# Side-chain changes in a minibinder against a DUF4188 domain-containing protein

Target, a DUF4188 domain-containing protein: MIDPIPRRMTADVDDDFVVFRIGIRLNKLWKVHEWLPVFLAMPRMLRELDADPDSGLLGYRTSFGIRNHTLTQFWRSFEELHAYAHDADREHVPAWERFVQRVSEGGDVGIWHETYRVRAGDHESVYVNMPPFGLGAATGLVPATGARATASERLGRTGDGATADEDGTDA

Starting binder, 71 residues: MTFEELLEMFDDALEELEEIMDYFRERAEENRGGSPEIVRKYAMYIRQLEAMRLKFSFLKSVAEIEKRLNS

Structure prediction before any mutation:
């Protein structure tokens, strides 16, 4: 039971990080035997990564639709994500790519992923009346006020790029 | 695959999901009284897995109804 924060918040992360999004699409909903084991790979992977404090995983978020189901992960670095993915041939790491590949060969389950390297300062986020969420939950939250009030300021503009409305009087 | 085999798959999946949720409940309990941020992290993980459990339970119920209508 996690209550919303009744404020305008933003993620407070100063380092580089990686966003990894992986998902499945249930192209044939009635073929449960083909996609149900793929669903279970997600909680198994989460438990495995949590048991390894040096994995580099900062946090994750699941999103369940009717056909499309997405796992968004925040990683400290691409090298740590890559090391986890390559370790999929070991017994303690689920062979997610191998398993999903076998299930998807018939076209009954769609598979996708996207990887983004994010440089320090090249991100911004806003959460209003949200519980800790996404990047903010993975890296920490602070109020989106003052020097963090606008998207331009949050995107790491520096030097003479400060906004004219630092006291919040401009409508 | 028969309806009985399908229902067994849902039951096995729900059982394993509960075991994984218990893992995180234990992690949260181990951290009680310590860092509230860590306890909140585990609570968030459990909430996300509860959403998956709800989806599996709903789909199992649909399969049970279809089995009874086709018996």
């Amino acid at each position: 039971m996690i209550d919303p924060i009744p404020r305008r918040m933003t993620a407070d992360v100063d380092d580089d990080f990686v966003v990894f999004r992986i998902g499945i699409r249930l192209n044939k909903l009635w073929k449960v035997h083909e996609w149900l084991p793929v669903f279970l790979a997600m909680p198994r992977m989460l438990r495995e990564l949590d048991a390894d404090p040096d994995s580099g995983l900062l946090g994750y978020r699941t999103s369940f639709g009717i056909r499309n189901h997405t796992l968004t992960q925040f990683w400290r670095s691409f090298e740590e994500l890559h090391a986890y993915a390559h370790d999929a041939d070991r017994e303690h790491v689920p062979a997610w790519e191998r398993f999903v590949q076998r299930v998807s060969e018939g076209g009954d389950v769609g598979i996708w992923h996207e990887t983004y390297r994010v440089r320090a300062g090249d991100h911004e986020s806003v959460y209003v009346n949200m519980p800790p969420f996404g990047l903010g939950a993975a890296t920490g939250l602070v109020p989106a006020t003052g020097a963090r009030a606008t998207a331009s300021e949050r995107l790491g503009r520096t030097g003479d790029g400060a906004t004219a409305d630092e006291d919040g009087t401009d409508a | 695959m028969t309806f009985e085999e399908l229902l067994e798959m849902f039951d096995d999946a729900l059982e394993e999901l509960e075991e994984i949720m218990d893992y995180f409940r234990e992690r949260a309990e181990e951290n009680r009284g310590g860092s509230p941020e860590i306890v909140r992290k585990y609570a968030m993980y459990i909430r996300q897995l509860e959403a998956m459990r709800l989806k599996f339970s709903f789909l199992k119920s649909v399969a049970e109804i279809e089995k009874r209508l086709n018996s």

The binder's two helices lay against a helical stretch of the target, which ran from a hydrophobic patch (V32, W35, L36, F39, L40) past P43 to a charged end (R44, R47, D50). Alongside were the target's strand residues Y60, R61, T62, F64 and H69.

Every structure here, and every gain, loss or tie, was computed rather than measured. Each variant was built on and compared with the baseline, meaning the best design up to that point.

## The middle of the site and the neighboring strands

M52Q replaced a methionine on binder helix 2 that rested on the target's F39, P43 and F64. Predicted affinity was maintained, and the baseline stayed as it was. Glutamine kept P43 and F64 but let go of F39. Its similar length and flexibility probably let it fill much the same space.

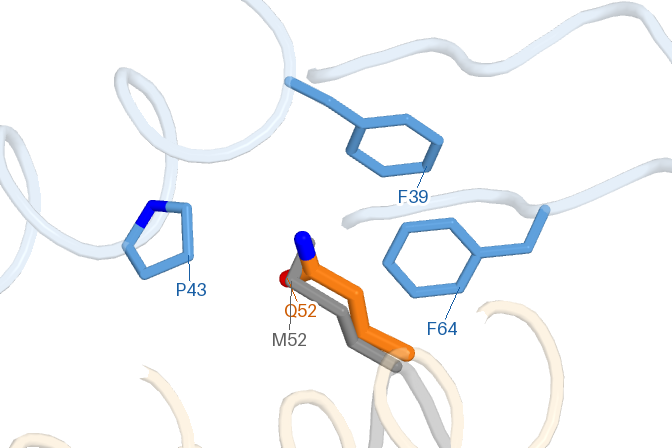
M52Q beside target F39, P43 and F64, with the old side chain in gray, the new one in orange and target residues in blue. Dashes in these pictures mark polar contacts in a single prediction; a bond that most other predictions lack is treated as absent in the text.

E16P, on helix 1, removed a glutamate that lay against target R44 and formed a salt bridge with it. Against the baseline, it was expected to lose on binding. Proline only grazed the target's L40 and R44. Losing the charge pair was a plausible cause, and proline also strains a helix because it has no backbone NH to donate.

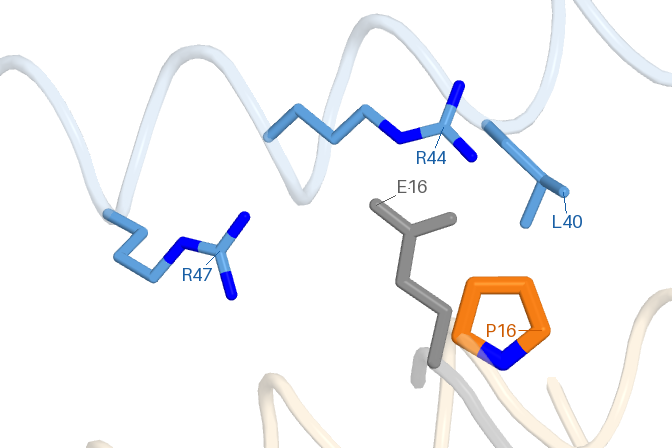
E16P with target L40, R44 and R47.

L54R and K55W came together on helix 2. L54 had no lasting contact with the target, while K55 touched target H69 and hydrogen-bonded to the G65 backbone. On this prediction, the pair would make binding stronger, and it became the baseline. W55 kept both interactions and added the target's L26, W35, F39 and F64, whereas R54 stayed out of contact. A broad ring settling into an aromatic patch was the likeliest explanation, although neither substitution was tried alone.

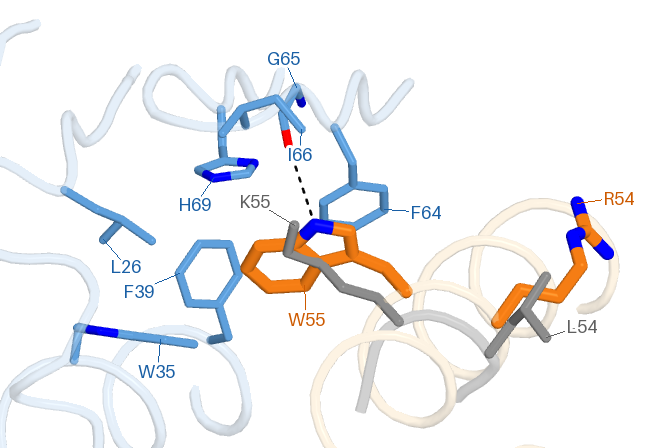
K55W and L54R with target L26, W35, F39, F64, G65 and H69.

## The helical face and its strand border

Y23E changed a helix 1 tyrosine that leaned on target R47 and D50 and hydrogen-bonded to D50. Modelled binding deteriorated. Glutamate formed a salt bridge with target R47 but gave up D50. The new charge pair apparently could not make up for the ring and its hydroxyl, especially with another acid nearby.

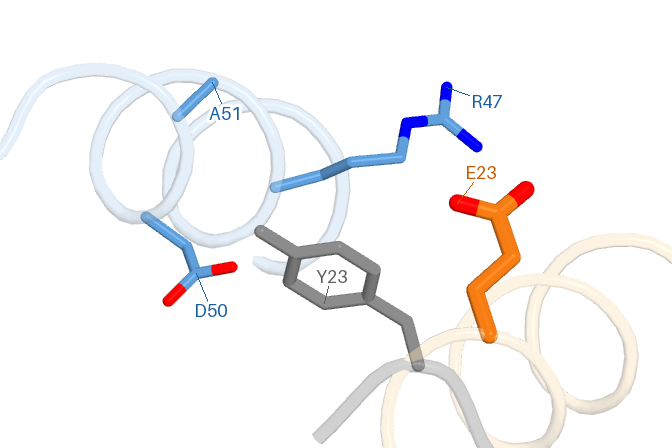
Y23E with target R47, D50 and A51.

A13I and A51I enlarged an alanine on each helix, the first facing target L36 and L40, the second facing F64. The computed verdict was detrimental. Both isoleucines touched the same residues as the alanines had, so the contacts did not explain the loss. One or both positions may have been too tight for a branched side chain.

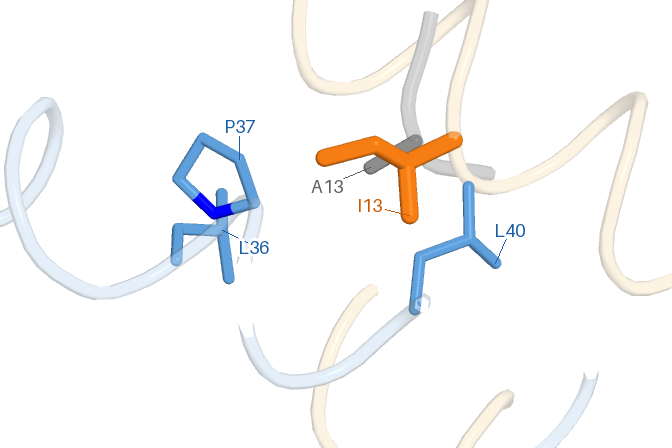
A13I with target L36, P37 and L40.

M52F put a ring in place of the methionine, which in this baseline touched target P43 and F64. The variant was predicted to associate less readily. Phenylalanine additionally reached the target's F39 and M42, but binder A51 came off F64, and binder Y45 lost a backbone hydrogen bond to target Y60. Since glutamine had been tolerated, I suspected the ring was too bulky or rigid. Touching more residues did not guarantee a better fit.

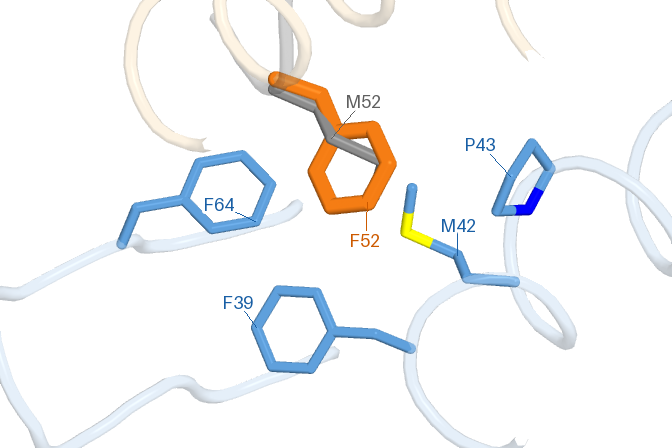
M52F with target F39, M42, P43 and F64.

F10W and I20W placed two tryptophans on helix 1. F10 had sat on target V32 and L36, and I20 on P43, R44 and R47. Predicted affinity worsened. W10 traded L36 for W35, and W20 kept the same neighbors. The binder also shifted on the target, pulling its Y23 away from D50. The extra bulk probably displaced the helix, though either ring could have been responsible.

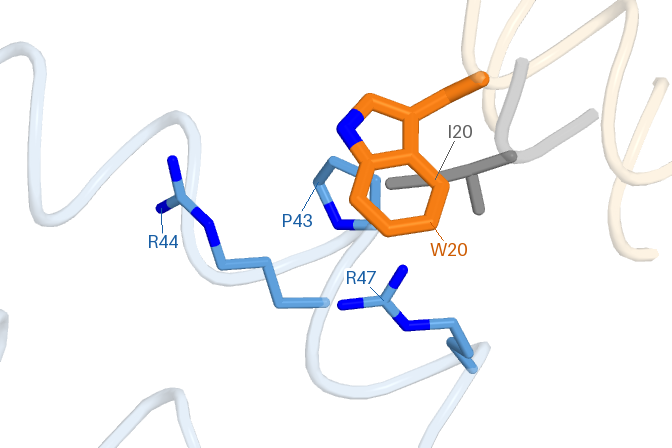
I20W with target P43, R44 and R47.

Q48R altered a helix 2 glutamine that lay on target Y60 and R61 and hydrogen-bonded to both the backbone and side chain of T62. It was predicted to bind more weakly than the baseline. Arginine kept Y60, lost the T62 bonds and brought a positive charge close to target R61. Repulsion and the missing bonds could both have contributed.

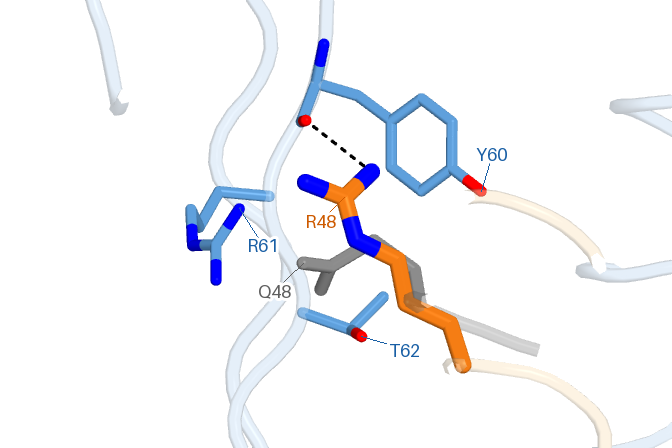
Q48R with target Y60, R61 and T62.

## The rim and the surroundings of target D50

D11N and R47F changed two peripheral binder residues. D11 had no consistent target contact, and the binder's R47 only brushed the target's M1 and I2. On this prediction, binding would be no different, so neither was kept. Neither new side chain engaged the target, which fit the tie. Binder F10 lost target L36 and binder Y45 lost its bond to target Y60, suggesting that those losses alone need not be costly.

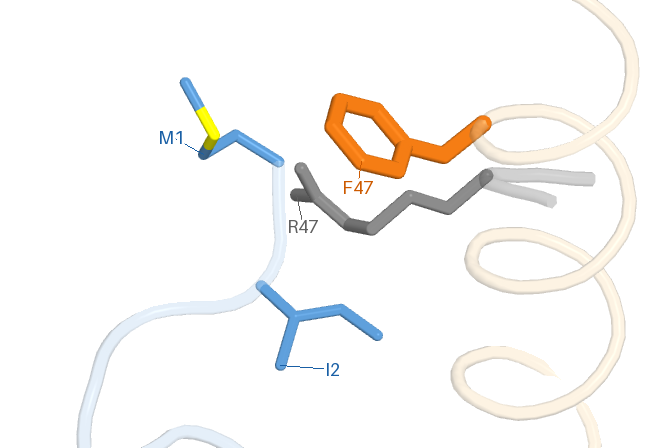
Binder R47F with target M1 and I2.

F24Y and R27E were neighbors on helix 1, where F24 nestled against target L46, R47 and D50, and R27 formed a salt bridge with D50. Modelled binding deteriorated sharply. No reliable bound arrangement emerged, so there were no new contacts to inspect. An acid facing D50 could have repelled it, and the added hydroxyl might also have fitted poorly.

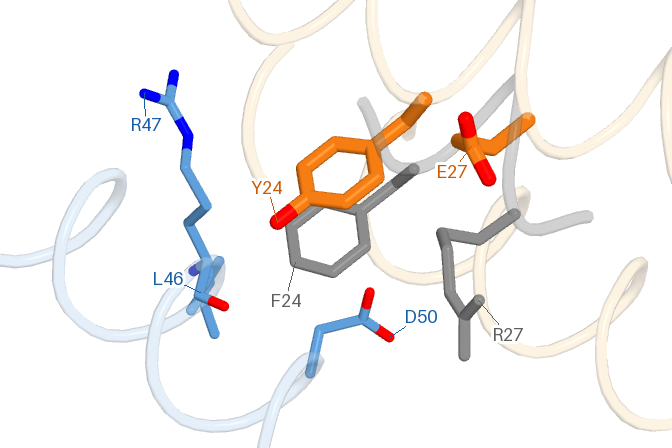
F24Y and R27E with target L46, R47 and D50.

Y23W swapped in a larger ring for the tyrosine that touched target R47 and hydrogen-bonded to D50. The prediction judged it detrimental. Tryptophan still lay against both residues but made no hydrogen bond. Y23E had lost that bond too, so together they pointed to a specific role for the tyrosine hydroxyl.

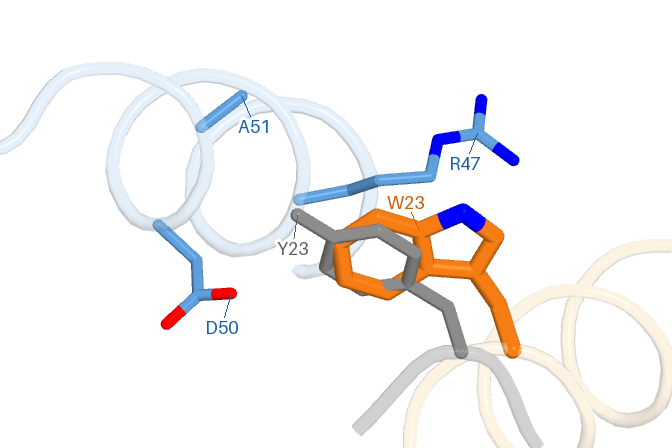
Y23W with target R47, D50 and A51.

L6H and L49Y replaced a helix 1 leucine touching target V32 and a helix 2 leucine touching P43. This variant was predicted to associate far less readily. H6 kept V32 and hydrogen-bonded to the target's W30 backbone. Y49 kept P43, reached L46 and hydrogen-bonded to Y60, while binder F24 lost its hold on L46. Crowding by the tyrosine or added polarity at either hydrophobic spot may have outweighed the new bonds.

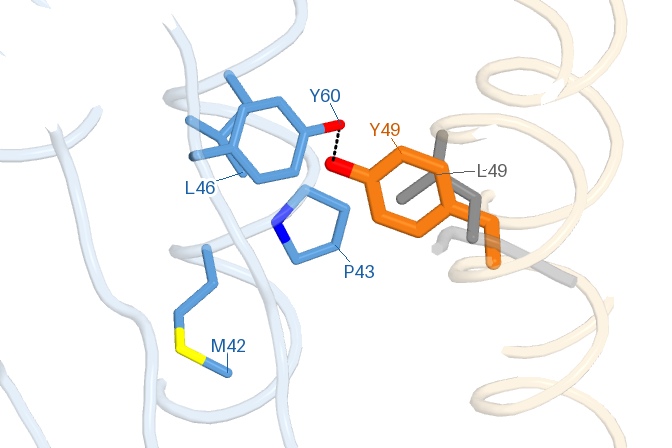
L49Y with target M42, P43, L46 and Y60.

F24Y then appeared with K41E, again changing the ring against target L46, R47 and D50, along with a helix 2 lysine that formed a salt bridge with D50. Predicted affinity fell steeply. Once more, the binder could not be placed with confidence. Both F24Y variants also turned a positive partner of D50 negative, so the hydroxyl and the charge reversals remained inseparable suspects.

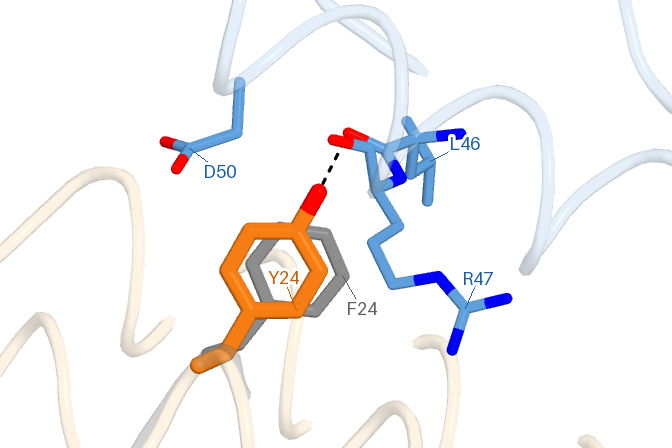
F24Y with target L46, R47 and D50.

E16K and A43E changed the binder's salt-bridge partner for target R44 and a helix 2 alanine that skimmed target I2. Against the baseline, the pair was expected to lose on binding. K16 put a positive charge next to R44, while E43 only grazed target M1. As with E16P, the missing salt bridge was a reasonable explanation, though A43E may have contributed.

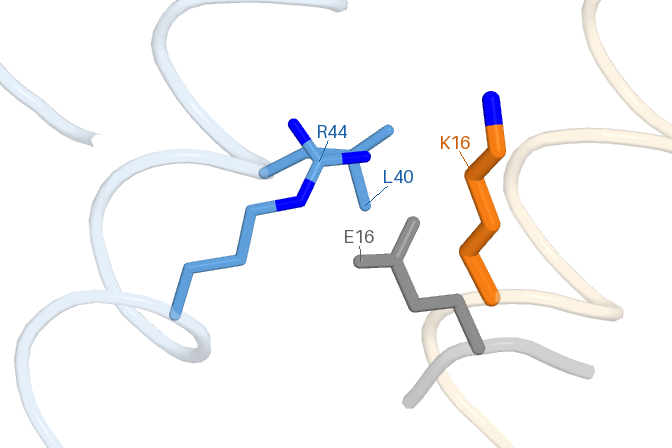
E16K with target L40 and R44.

## The hydrophobic patch and the strand edge

L6I and M44D replaced the helix 1 leucine on target V32 and a helix 2 methionine on target I2. On this prediction, they would make binding stronger, and both entered the baseline. D44 left I2 and formed a salt bridge with target R61. I6 kept V32 and added W30, while binder M1 and M9 gained target V32 and binder F3 gained W30. The charge pair, the snugger start of helix 1, or both could have accounted for the gain.

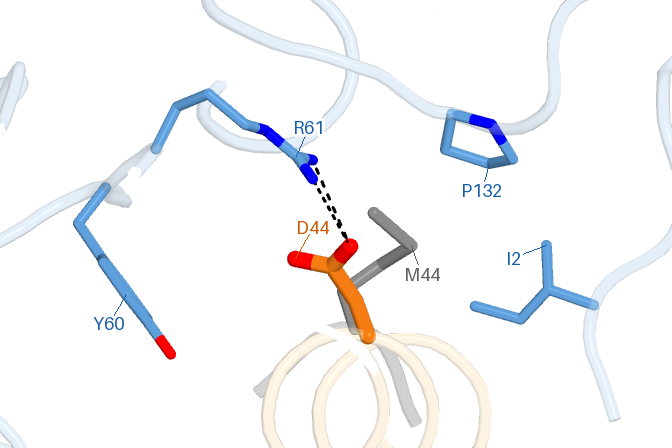
M44D with target I2, Y60, R61 and P132.

F10Y added a hydroxyl to the binder ring now resting on target V32, W35 and L36. Modelled binding weakened. Tyrosine kept V32 and W35 but lost L36, and binder M1 and I6 slipped off V32. Tryptophan at this position had also lost L36. That contact had proved dispensable before, so I inferred a broader mismatch between this patch and larger, more polar rings.

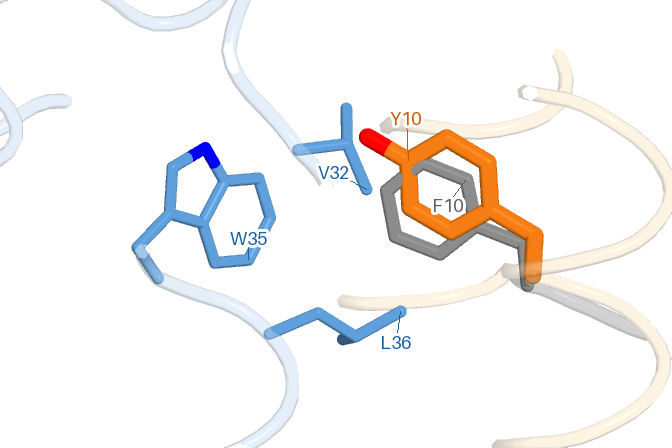
F10Y with target V32, W35 and L36.

M52Q was tried again on the updated baseline, where the methionine touched target P43 and F64. The computed verdict was beneficial, and the substitution was kept. Q52 stayed on F64 and hydrogen-bonded to the target's F39 backbone, although it left P43 and binder Q48 lost a hydrogen bond to target T62. The F39 bond had been absent in the earlier tie. The intervening substitutions, perhaps nearby W55, may have positioned glutamine to make it, so a neutral result in one background did not settle the matter.

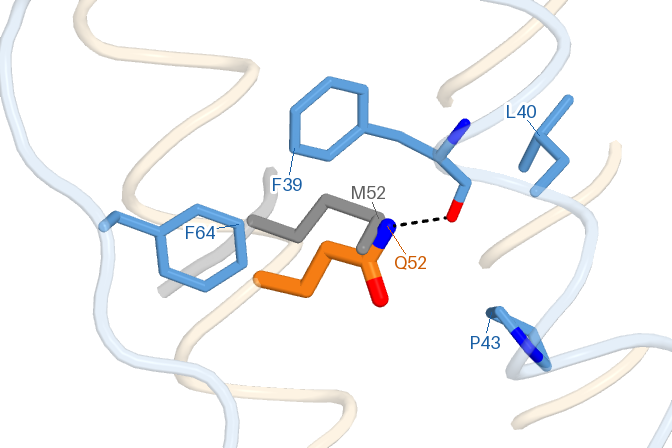
M52Q with target F39, L40, P43 and F64.

## The interface as a whole

The best design carried L6I, M44D, M52Q, L54R and K55W. It was predicted to bind far better than the starting design, with a confidently modelled interface.

Final binder: MTFEEILEMFDDALEELEEIMDYFRERAEENRGGSPEIVRKYADYIRQLEAQRRWFSFLKSVAEIEKRLNS

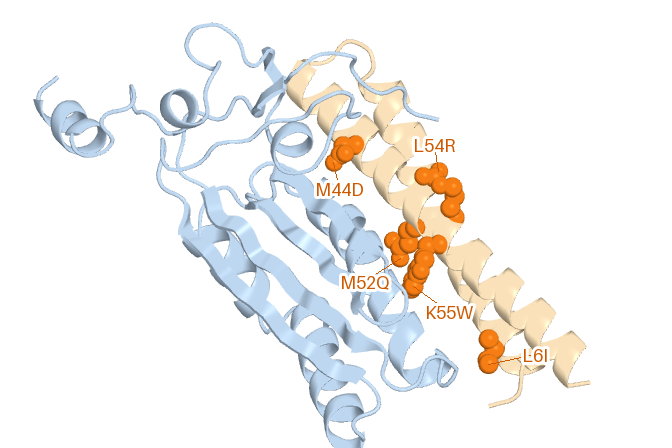
The whole final complex, with the target in pale blue, the binder in pale orange and side chains that differ from the start as orange spheres.

At the hydrophobic patch, the predictions favored nonpolar side chains of matching size: binder I6 and F10 around target W30, V32 and L36, and a large aromatic at binder 55 against target W35, F39, F64 and H69. Binder F56 and L59 also covered this patch but were never varied.

In the middle, they favored a slender side chain at binder 52, preferably glutamine when it could reach the target's F39 backbone. Binder A13, I20, L49 and A51 were best left unenlarged, though each was changed only as part of a pair.

Around the edges, they favored complementary polar groups: acids at binder 16 and 44 for target R44 and R61, neutral Q48 along the target's strand, and Y23 hydrogen-bonding to target D50. The best design also kept binder F24 against target L46 and the positive R27 and K41 at that end.

The changes to avoid, on these predictions, were proline at binder 16, positive charges facing target R44 or R61, and larger rings at binder 10, 23 or 52. Above all, the models disfavored new acids beside target D50 combined with F24Y, and the pairing of L6H with L49Y.